# Substitutions in a nanobody designed against a DUF2489 domain-containing protein

Target, a DUF2489 domain-containing protein from Chryseobacterium: MNKFDELKRNRFIKKLRSNAIAITTNQIQIHSGYFKMNYLIGRINDIKSLDNIDLDIFKKYYNEIQFHPIGEERKLYNKEYLKKLDSKLELIDKKYKALLNEKCKEIIEKFKDIKDFC

Starting nanobody and first baseline, numbered sequentially: EVQLVESGGGLVQPGGSLRLSCAASGFTFSDSFMSWVRQAPGKGLEWVATINKDGSRKDYVDSVKGRFTISRDNAKKSLYLQMNSLRAEDTAVYYCARRDEEDANKYYRGQGTLVTVSS

Co-folded model of the target and the binder:
């Protein structure tokens, strides 16, 4: 892996760690936070996947909720329709939240010393 | 800049068919989940269908299952909605929509194409 790709990958890993911190400290809307985890993992994998950590839970969760309106999109929807969708989302979240939170903590510790410079 | 341009709307009789198209630019289309949403006159936005990046998964609102088919052509950066067995309640402005991959609070849609189903 060349130097530019290595630095770029490390910048994404730092972003991944920072986003995991934001999720676990309630500094970001949680669904937006988990969508961003999936995005950043994809950007890292485009260069070279991470060793010795299994991040598949974020993809599994994203696959379950990707069709639910989140964020500013929700302002455009009928409120009664959203209430129906939110009930389904709550059940999915109960299944995944503890596992996702524990994986975020693992990411925070594993990459605490990552450097994006020489 | 992200651009989504819908086309293919028009006036059609109940039971008829239309095919909507959406031309996309300004983003990596092959990495994006794409949706069709619609707005009936005087009503709020309703989700219609979503397709994943490679087209292997598709999902539809119950009212259109078996009648509408979402598809994509990543080489042409185009999204499609084949609408068969149209009903009066399908009358709406149809929008091609994209959720930003990095920041899911960002949501993009085009200007829409009008579908009118009337005798």
């Amino acid at each position: 892996m060349n130097k530019f790709d290595e630095l770029k990958r490390n910048r994404f890993i730092k972003k991944l760690r920072s986003n995991a911190i934001a999720i676990t400290t309630n500094q970001i809307q949680i669904h937006s936070g988990y969508f961003k985890m999936n995005y950043l993992i994809g950007r890292i994998n485009d260069i070279k996947s991470l060793d010795n950590i299994d991040l598949d839970i974020f993809k599994k969760y994203y696959n379950e909720i990707q069709f639910h309106p989140i964020g500013e999109e929700r302002k455009l929807y009928n409120k009664e329709y959203l209430k129906k969708l939110d009930s389904k989302l709550e059940l999915i979240d109960k299944k995944y939240k503890a596992l996702l939170n524990e994986k975020c903590k693992e990411i925070i510790e594993k990459f605490k010393d990552i450097k994006d410079f020489c | 800049e992200v651009q989504l341009v819908e086309s293919g709307g028009g006036l059609v009789q109940p039971g008829g068919s239309l095919r909507l198209s959406c031309a996309a630019s300004g983003f990596t289309f092959s990495d994006s989940f794409m949706s069709w949403v619609r707005q009936a006159p005087g009503k709020g936005l309703e989700w219609v269908a979503t397709i994943n990046k490679d087209g292997s998964r598709k999902d539809y609102v119950d009212s259109v299952k078996g009648r509408f088919t979402i598809s994509r052509d990543n080489a042409k950066k185009s999204l499609y909605l084949q609408m068969n067995s149209l009903r009066a309640e399908d009358t709406a402005v149809y929008y091609c929509a994209r959720r930003d991959e990095e920041d899911a609070n960002k949501y993009y849609r085009g200007q829409g194409t009008l579908v009118t189903v009337s005798s």

All structures and outcomes come from comparing computed models of the interface, not from measurement.

## Candidate 1

Relative to the baseline, Arg57 to Gly, Arg99 to Phe, Asn105 to Asp and Tyr107 to Asn make the nanobody a far poorer predicted binder. In the baseline, Arg99 of CDR3 lies against target Phe35, hydrogen-bonds to the backbone of target Gln66 and His68, and forms a salt bridge with target Glu73. Phenylalanine cannot supply those polar interactions, but the candidate cannot be placed reliably, and any of the four substitutions may contribute.

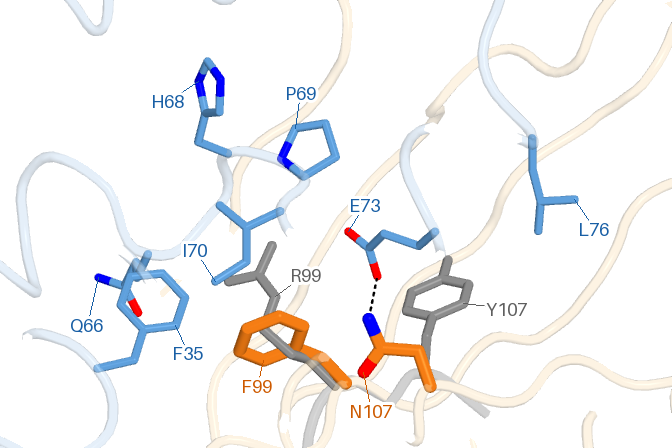
Arg99 to Phe and Tyr107 to Asn, with old side chains gray, new ones orange, and target residues including Phe35 and Glu73 blue. Dashes in these pictures mark polar contacts in a single prediction; a bond that most other predictions lack is treated as absent in the text.

## Candidate 2

Predicted binding after Phe33 to Asp, Arg57 to Asn and Tyr107 to Phe is reduced. Position 33 in CDR1 trades packing against target Gln66 for a hydrogen bond to target Tyr62. Position 57 in CDR2 loses its hydrogen bond to the target Asn63 backbone, and position 107 loses contact with target Leu76. The nanobody also shifts, obscuring individual effects.

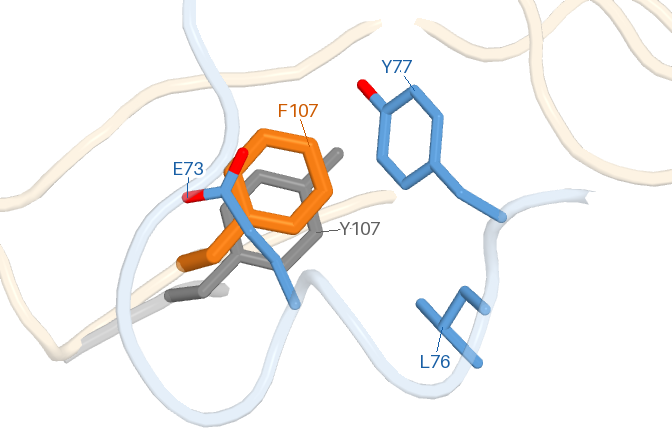
Tyr107 to Phe beside target Glu73, Leu76 and Tyr77.

## Candidate 3

If Asn52 to Ser, Arg99 to Tyr and Tyr107 to Leu are introduced, the prediction is severe impairment. No dependable binding mode emerges. Asn52 only grazes target Gln66 in the baseline, so the better-connected CDR3 positions are the likelier cause.

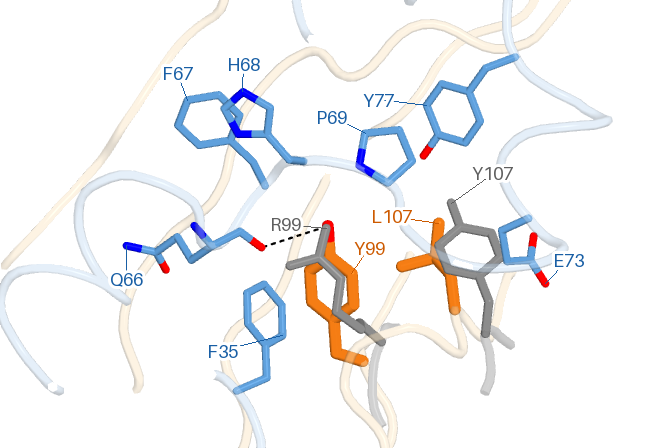
Arg99 to Tyr and Tyr107 to Leu near target Phe35, Gln66 and Glu73.

## Candidate 4

Against the baseline, Asp31 to Thr, Arg99 to Ser and Asn105 to His give a much weaker predicted binder. Serine is probably too short to span the partners of Arg99, and histidine replaces an asparagine that hydrogen-bonds to target Ser32. The new contacts are too uncertain to interpret.

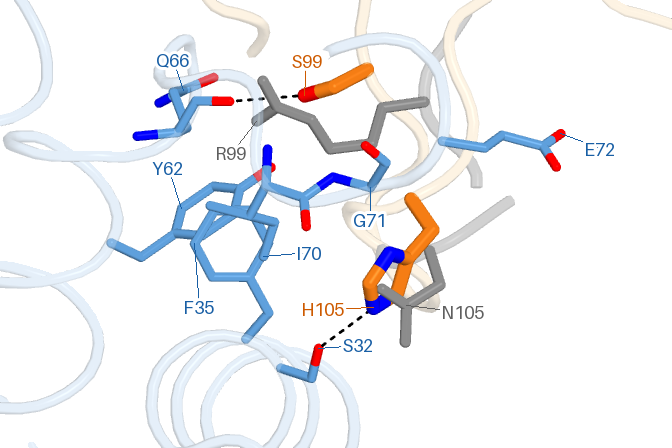
Asn105 to His and Arg99 to Ser near target Ser32, Phe35 and Gln66.

## Candidate 5

Modelled binding after Phe33 to Met, Arg99 to Leu and Ala104 to Phe is sharply reduced. Leucine offers hydrophobic surface without arginine's charge or hydrogen-bond donors. Phenylalanine might also crowd the spot where Ala104 meets target Phe35 and Ile70, although no reliable structure is available to show this.

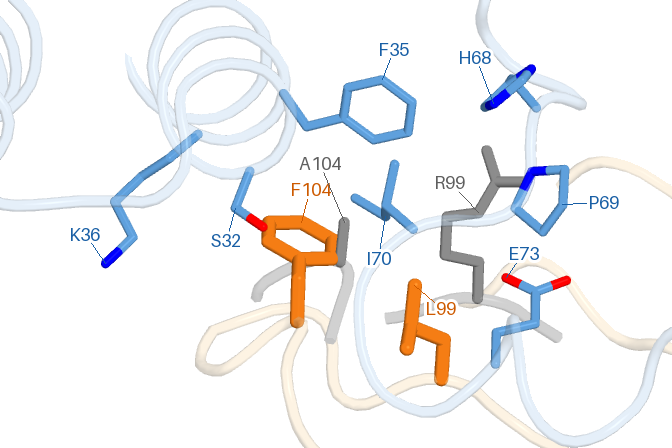
Ala104 to Phe and Arg99 to Leu near target Phe35, Ile70 and Glu73.

## Candidate 6

If Asp59 to Phe, Arg99 to Gly, Glu102 to His and Asn105 to His are introduced, a large impairment is expected. Glycine removes the side chain at 99 entirely, while the other substitutions alter residues touching target Phe67, Tyr39 and Ser32. The nanobody's placement is unresolved, and the starting design remains the baseline.

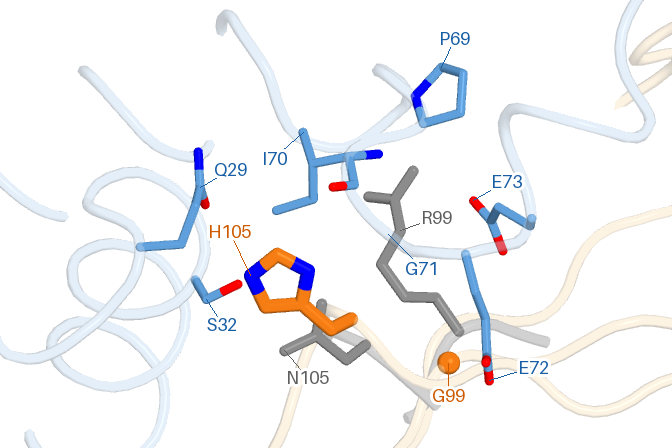
Asn105 to His and Arg99 to Gly near target Ser32, Ile70 and Glu73.

## Candidate 7

Relative to the baseline, Arg57 to Ser, Asp59 to Met and Tyr107 to Arg make the nanobody a better predicted binder. Arg107 gives up target Leu76 but forms a salt bridge with target Glu73. Met59 in CDR2 offers target Phe67 a nonpolar neighbour, plausibly more suitable than a carboxylate, and framework Trp47 moves from target Tyr77 to the same ring. Ser57 loses the hydrogen bond to target Asn63. No single effect is isolated, and all three substitutions enter the new baseline.

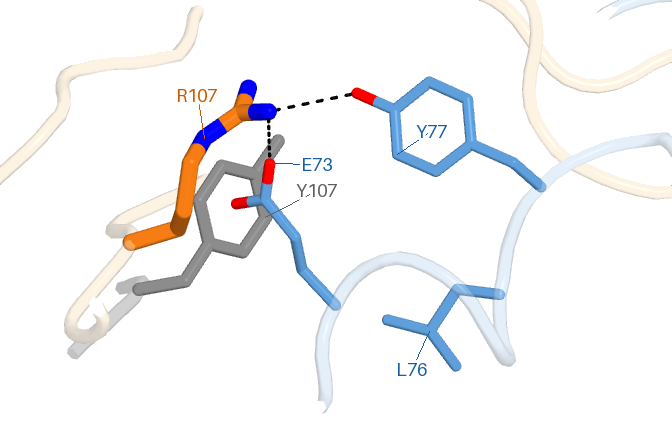
Tyr107 to Arg beside target Glu73, Leu76 and Tyr77.

## Candidate 8

Predicted binding after Ser57 to Arg, Met59 to Asp and Glu101 to Leu is essentially unchanged. Arg57 reaches target Asn63, Asp59 disengages from target Phe67, and Leu101 in CDR3 rests against target Tyr39 as glutamate does. The gain and loss may offset each other, and the baseline is kept.

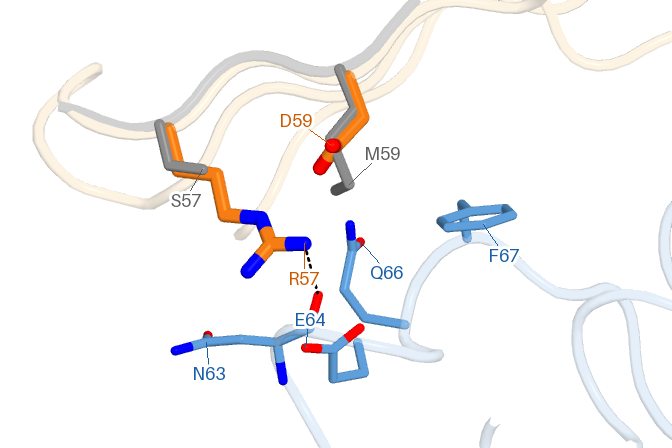
Met59 to Asp and Ser57 to Arg near target Asn63 and Phe67.

## Candidate 9

If Phe33 to His, Ala104 to Leu and Arg107 to Asn are introduced, the prediction is impairment. His33 keeps little of phenylalanine's packing against target Tyr62, Asn63 and Gln66. Asn107 loses the salt bridge to target Glu73, though framework Arg109 takes it up. Leu104 adds contacts with target Ser32 and Ile70, apparently without compensating.

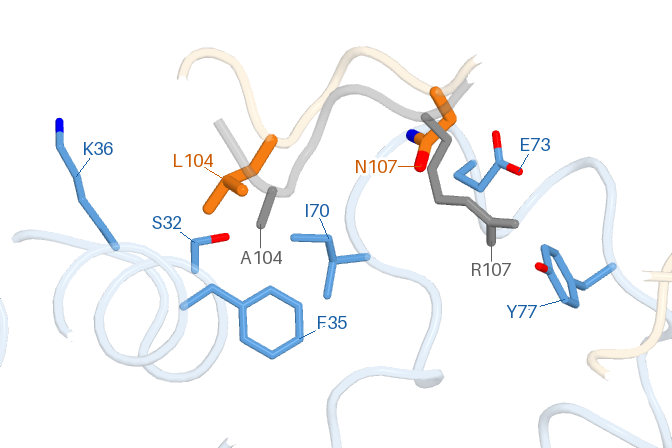
Ala104 to Leu and Arg107 to Asn near target Phe35, Ile70 and Glu73.

## Candidate 10

Compared with the baseline, Thr50 to Asn, Met59 to His, Arg99 to Lys and Arg107 to Ala yield a poorer predicted binder. Lys99 preserves the contact with target Phe35 and the hydrogen bonds to the target backbone, suggesting partial mimicry of arginine. However, positions 99 and 107 both lose their salt bridges to target Glu73, which pairs with binder Arg109 instead. His59 leaves target Phe67 as binder Asn50 settles against it.

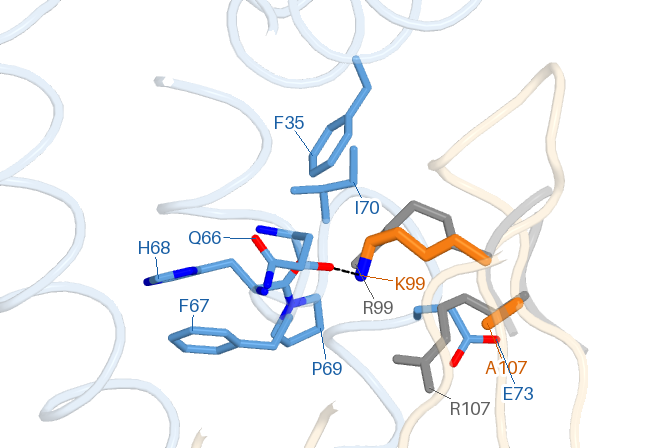
Arg99 to Lys and Arg107 to Ala near target Gln66, His68 and Glu73.

## Candidate 11

Computed binding after Thr28 to Lys, Phe33 to Asp, Ser57 to Asn and Lys106 to Leu is reduced. Positions 28, 57 and 106 have little or no target contact before or after. The likeliest cause is therefore Asp33, whose short, charged side chain only skims the surface that phenylalanine covers.

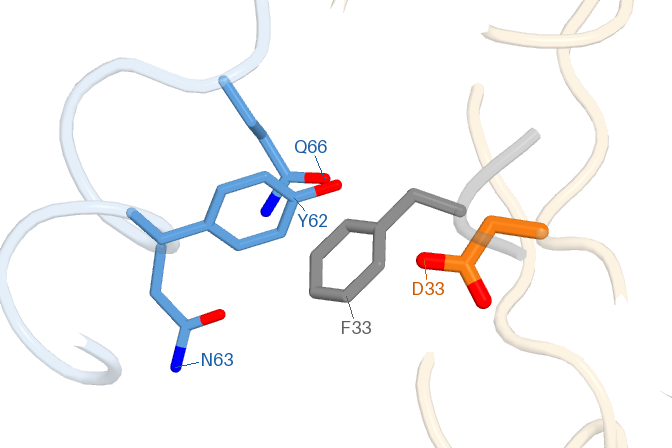
Phe33 to Asp beside target Tyr62, Asn63 and Gln66.

## Candidate 12

If Asp31 to Gly, Phe33 to Arg and Thr50 to Ser are introduced, binding is expected to suffer. Arg33 hydrogen-bonds to target Tyr62 but forfeits the ring's packing, and binder Arg99 loses contact with target Phe35. Ser50 meets target Phe67, while Gly31 stays outside the interface. A hydrogen bond seems a poor exchange for aromatic surface here.

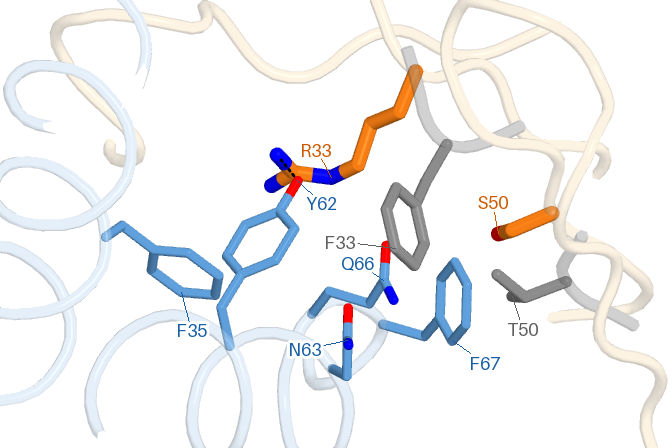
Phe33 to Arg and Thr50 to Ser near target Tyr62, Gln66 and Phe67.

## Candidate 13

Relative to the baseline, Met59 to Gln, Arg99 to Asn and Arg107 to Asn make a far poorer predicted binder. Gln59 still touches target Phe67, but the short Asn99 merely brushes target Gln66, and neither asparagine can form a salt bridge with target Glu73. Binder Arg109 supplies one, so the lost hydrogen bonds and packing at 99 probably matter considerably.

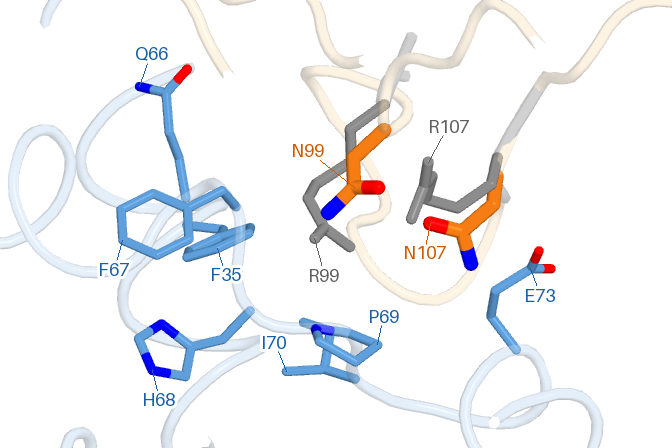
Arg99 to Asn and Arg107 to Asn near target Gln66, His68 and Glu73.

## Candidate 14

Predicted binding after Glu101 to Leu, Asn105 to Asp and Arg107 to Tyr is greatly reduced. Leu101 stays against target Tyr39, Asp105 hydrogen-bonds to target Ser32, and Tyr107 swaps the salt bridge for added contact with target Leu76. The nanobody shifts, and framework Leu45 loses its backbone pairing with that leucine. Adding an acid while removing a base near target Glu73 may be unfavourable.

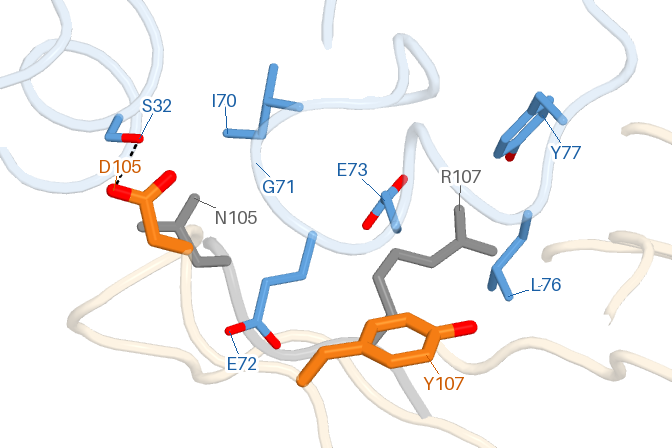
Arg107 to Tyr and Asn105 to Asp near target Ser32, Glu72 and Glu73.

## Candidate 15

If Phe33 to Trp, Ala104 to Leu and Asn105 to Gly are introduced, the computed verdict is impairment. Trp33 retains phenylalanine's partners, Leu104 additionally reaches target Lys36, and Gly105 forms a backbone hydrogen bond with target Glu73. These contacts do not explain the decline.

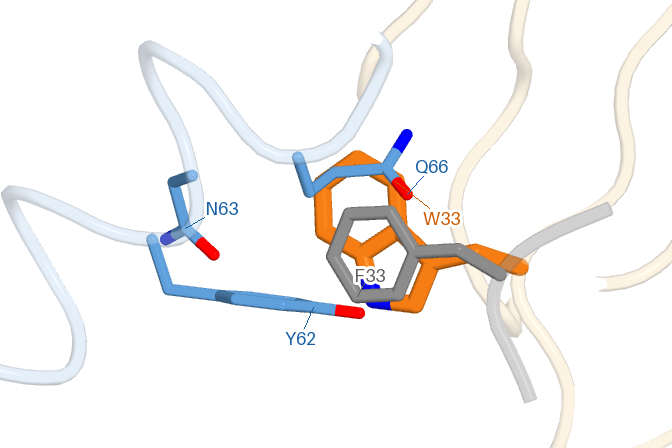
Phe33 to Trp beside target Tyr62, Asn63 and Gln66.

## Candidate 16

Against the baseline, Met59 to Tyr, Arg99 to Ala, Glu102 to Trp and Ala104 to Tyr give a much poorer predicted binder. Alanine cannot reproduce the polar network of Arg99, and larger side chains replace those facing target Phe67, Tyr39 and Phe35. Without a trustworthy model of the complex, lost anchoring cannot be distinguished from crowding.

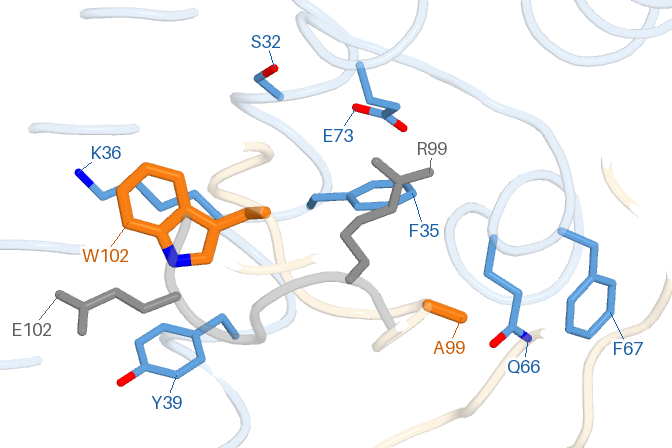
Arg99 to Ala and Glu102 to Trp near target Phe35, Tyr39 and Glu73.

## Candidate 17

Modelled binding after Asp31 to Ser, Phe33 to Arg, Arg99 to Gln and Glu101 to Asp is reduced. Neutral Gln99 makes only glancing contact with target Phe35 and Gln66, losing arginine's hydrogen bonds and salt bridge. Binder Arg33 and Asp101 both hydrogen-bond to target Tyr62, which may soften the loss.

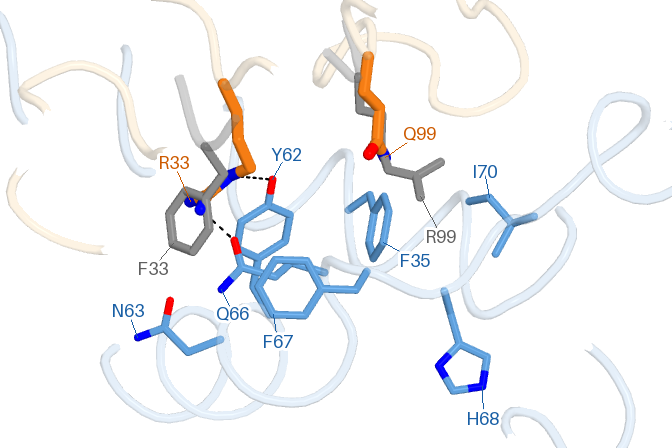
Arg99 to Gln and Phe33 to Arg near target Phe35, Tyr62 and Gln66.

## Candidate 18

If Arg99 to Leu, Glu101 to Thr, Glu102 to Trp and Ala104 to Trp are introduced, severe impairment is predicted. The nanobody finds no well-defined position on the target. Large rings at sites that face target Tyr39 and Phe35 in the baseline apparently cannot replace the polar anchoring of Arg99, and may themselves obstruct the fit.

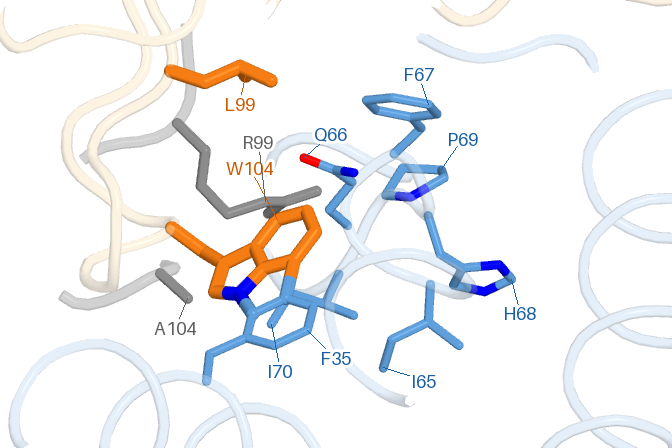
Ala104 to Trp and Arg99 to Leu near target Phe35, His68 and Ile70.

## Candidate 19

Relative to the baseline, Ser32 to Tyr, Ser57 to Arg, Glu101 to Leu and Arg107 to Tyr make the nanobody a better predicted binder. Tyr107 hydrogen-bonds to the backbone of target Ile70 and lies against target Glu73, which gains a salt bridge with binder Arg109. Leu101 gives target Tyr39 a nonpolar partner, and binder Asn105 closes onto target Ile70. All four substitutions are carried forward.

Candidate 14 shares Leu101 and Tyr107, so their value seems to depend on keeping Asn105 or adding Tyr32 and Arg57. Direct contacts say little for the latter pair, since Tyr32 has no consistent partner and Arg57 only grazes target Asn63 and Glu64.

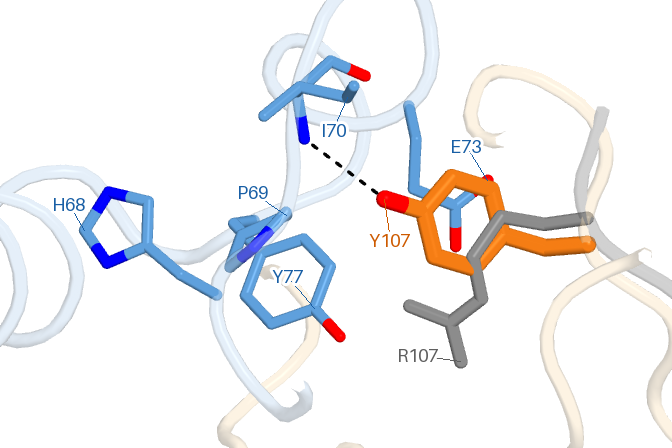
Arg107 to Tyr beside target Ile70, Glu73 and Tyr77.

## Final design and target preferences

Candidate 19 is the best design overall, with far better predicted binding than the start and an interface modelled with moderate confidence. Its net substitutions are Ser32 to Tyr, Asp59 to Met and Glu101 to Leu, as positions 57 and 107 return to their starting residues.

Final sequence: EVQLVESGGGLVQPGGSLRLSCAASGFTFSDYFMSWVRQAPGKGLEWVATINKDGSRKMYVDSVKGRFTISRDNAKKSLYLQMNSLRAEDTAVYYCARRDLEDANKYYRGQGTLVTVSS

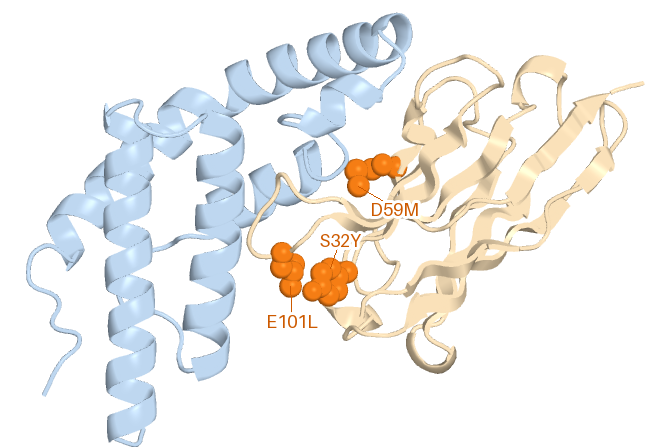
The final complex, with the target pale blue, the binder pale orange and side chains that differ from the start as orange spheres.

Because substitutions always come in groups, preferences at single positions are inferences. The predictions most clearly favor Arg99, a long, cationic hydrogen-bond donor that reaches target Phe35 and the backbone of target Gln66 and His68. Every candidate replacing it fares worse, even with lysine. The same holds for binder Phe33, whose ring covers target Tyr62 and Gln66.

Around these anchors, the predictions favor nonpolar Met59 and Trp47 against target Phe67, Leu101 alongside Glu102 against target Tyr39, and a small Ala104 against target Phe35. Position 107 accepts arginine or tyrosine depending on context, with a binder arginine pairing with target Glu73 in both improved designs. The framework also contributes, through Leu45 pairing with the backbone of target Leu76 and Asn78, Glu46 touching target Tyr81, and Asp62 forming a salt bridge with target Lys88.

The predictions disfavor combinations that replace Arg99 or Phe33, enlarge Ala104, or change Asn105, including to an acid near target Glu73.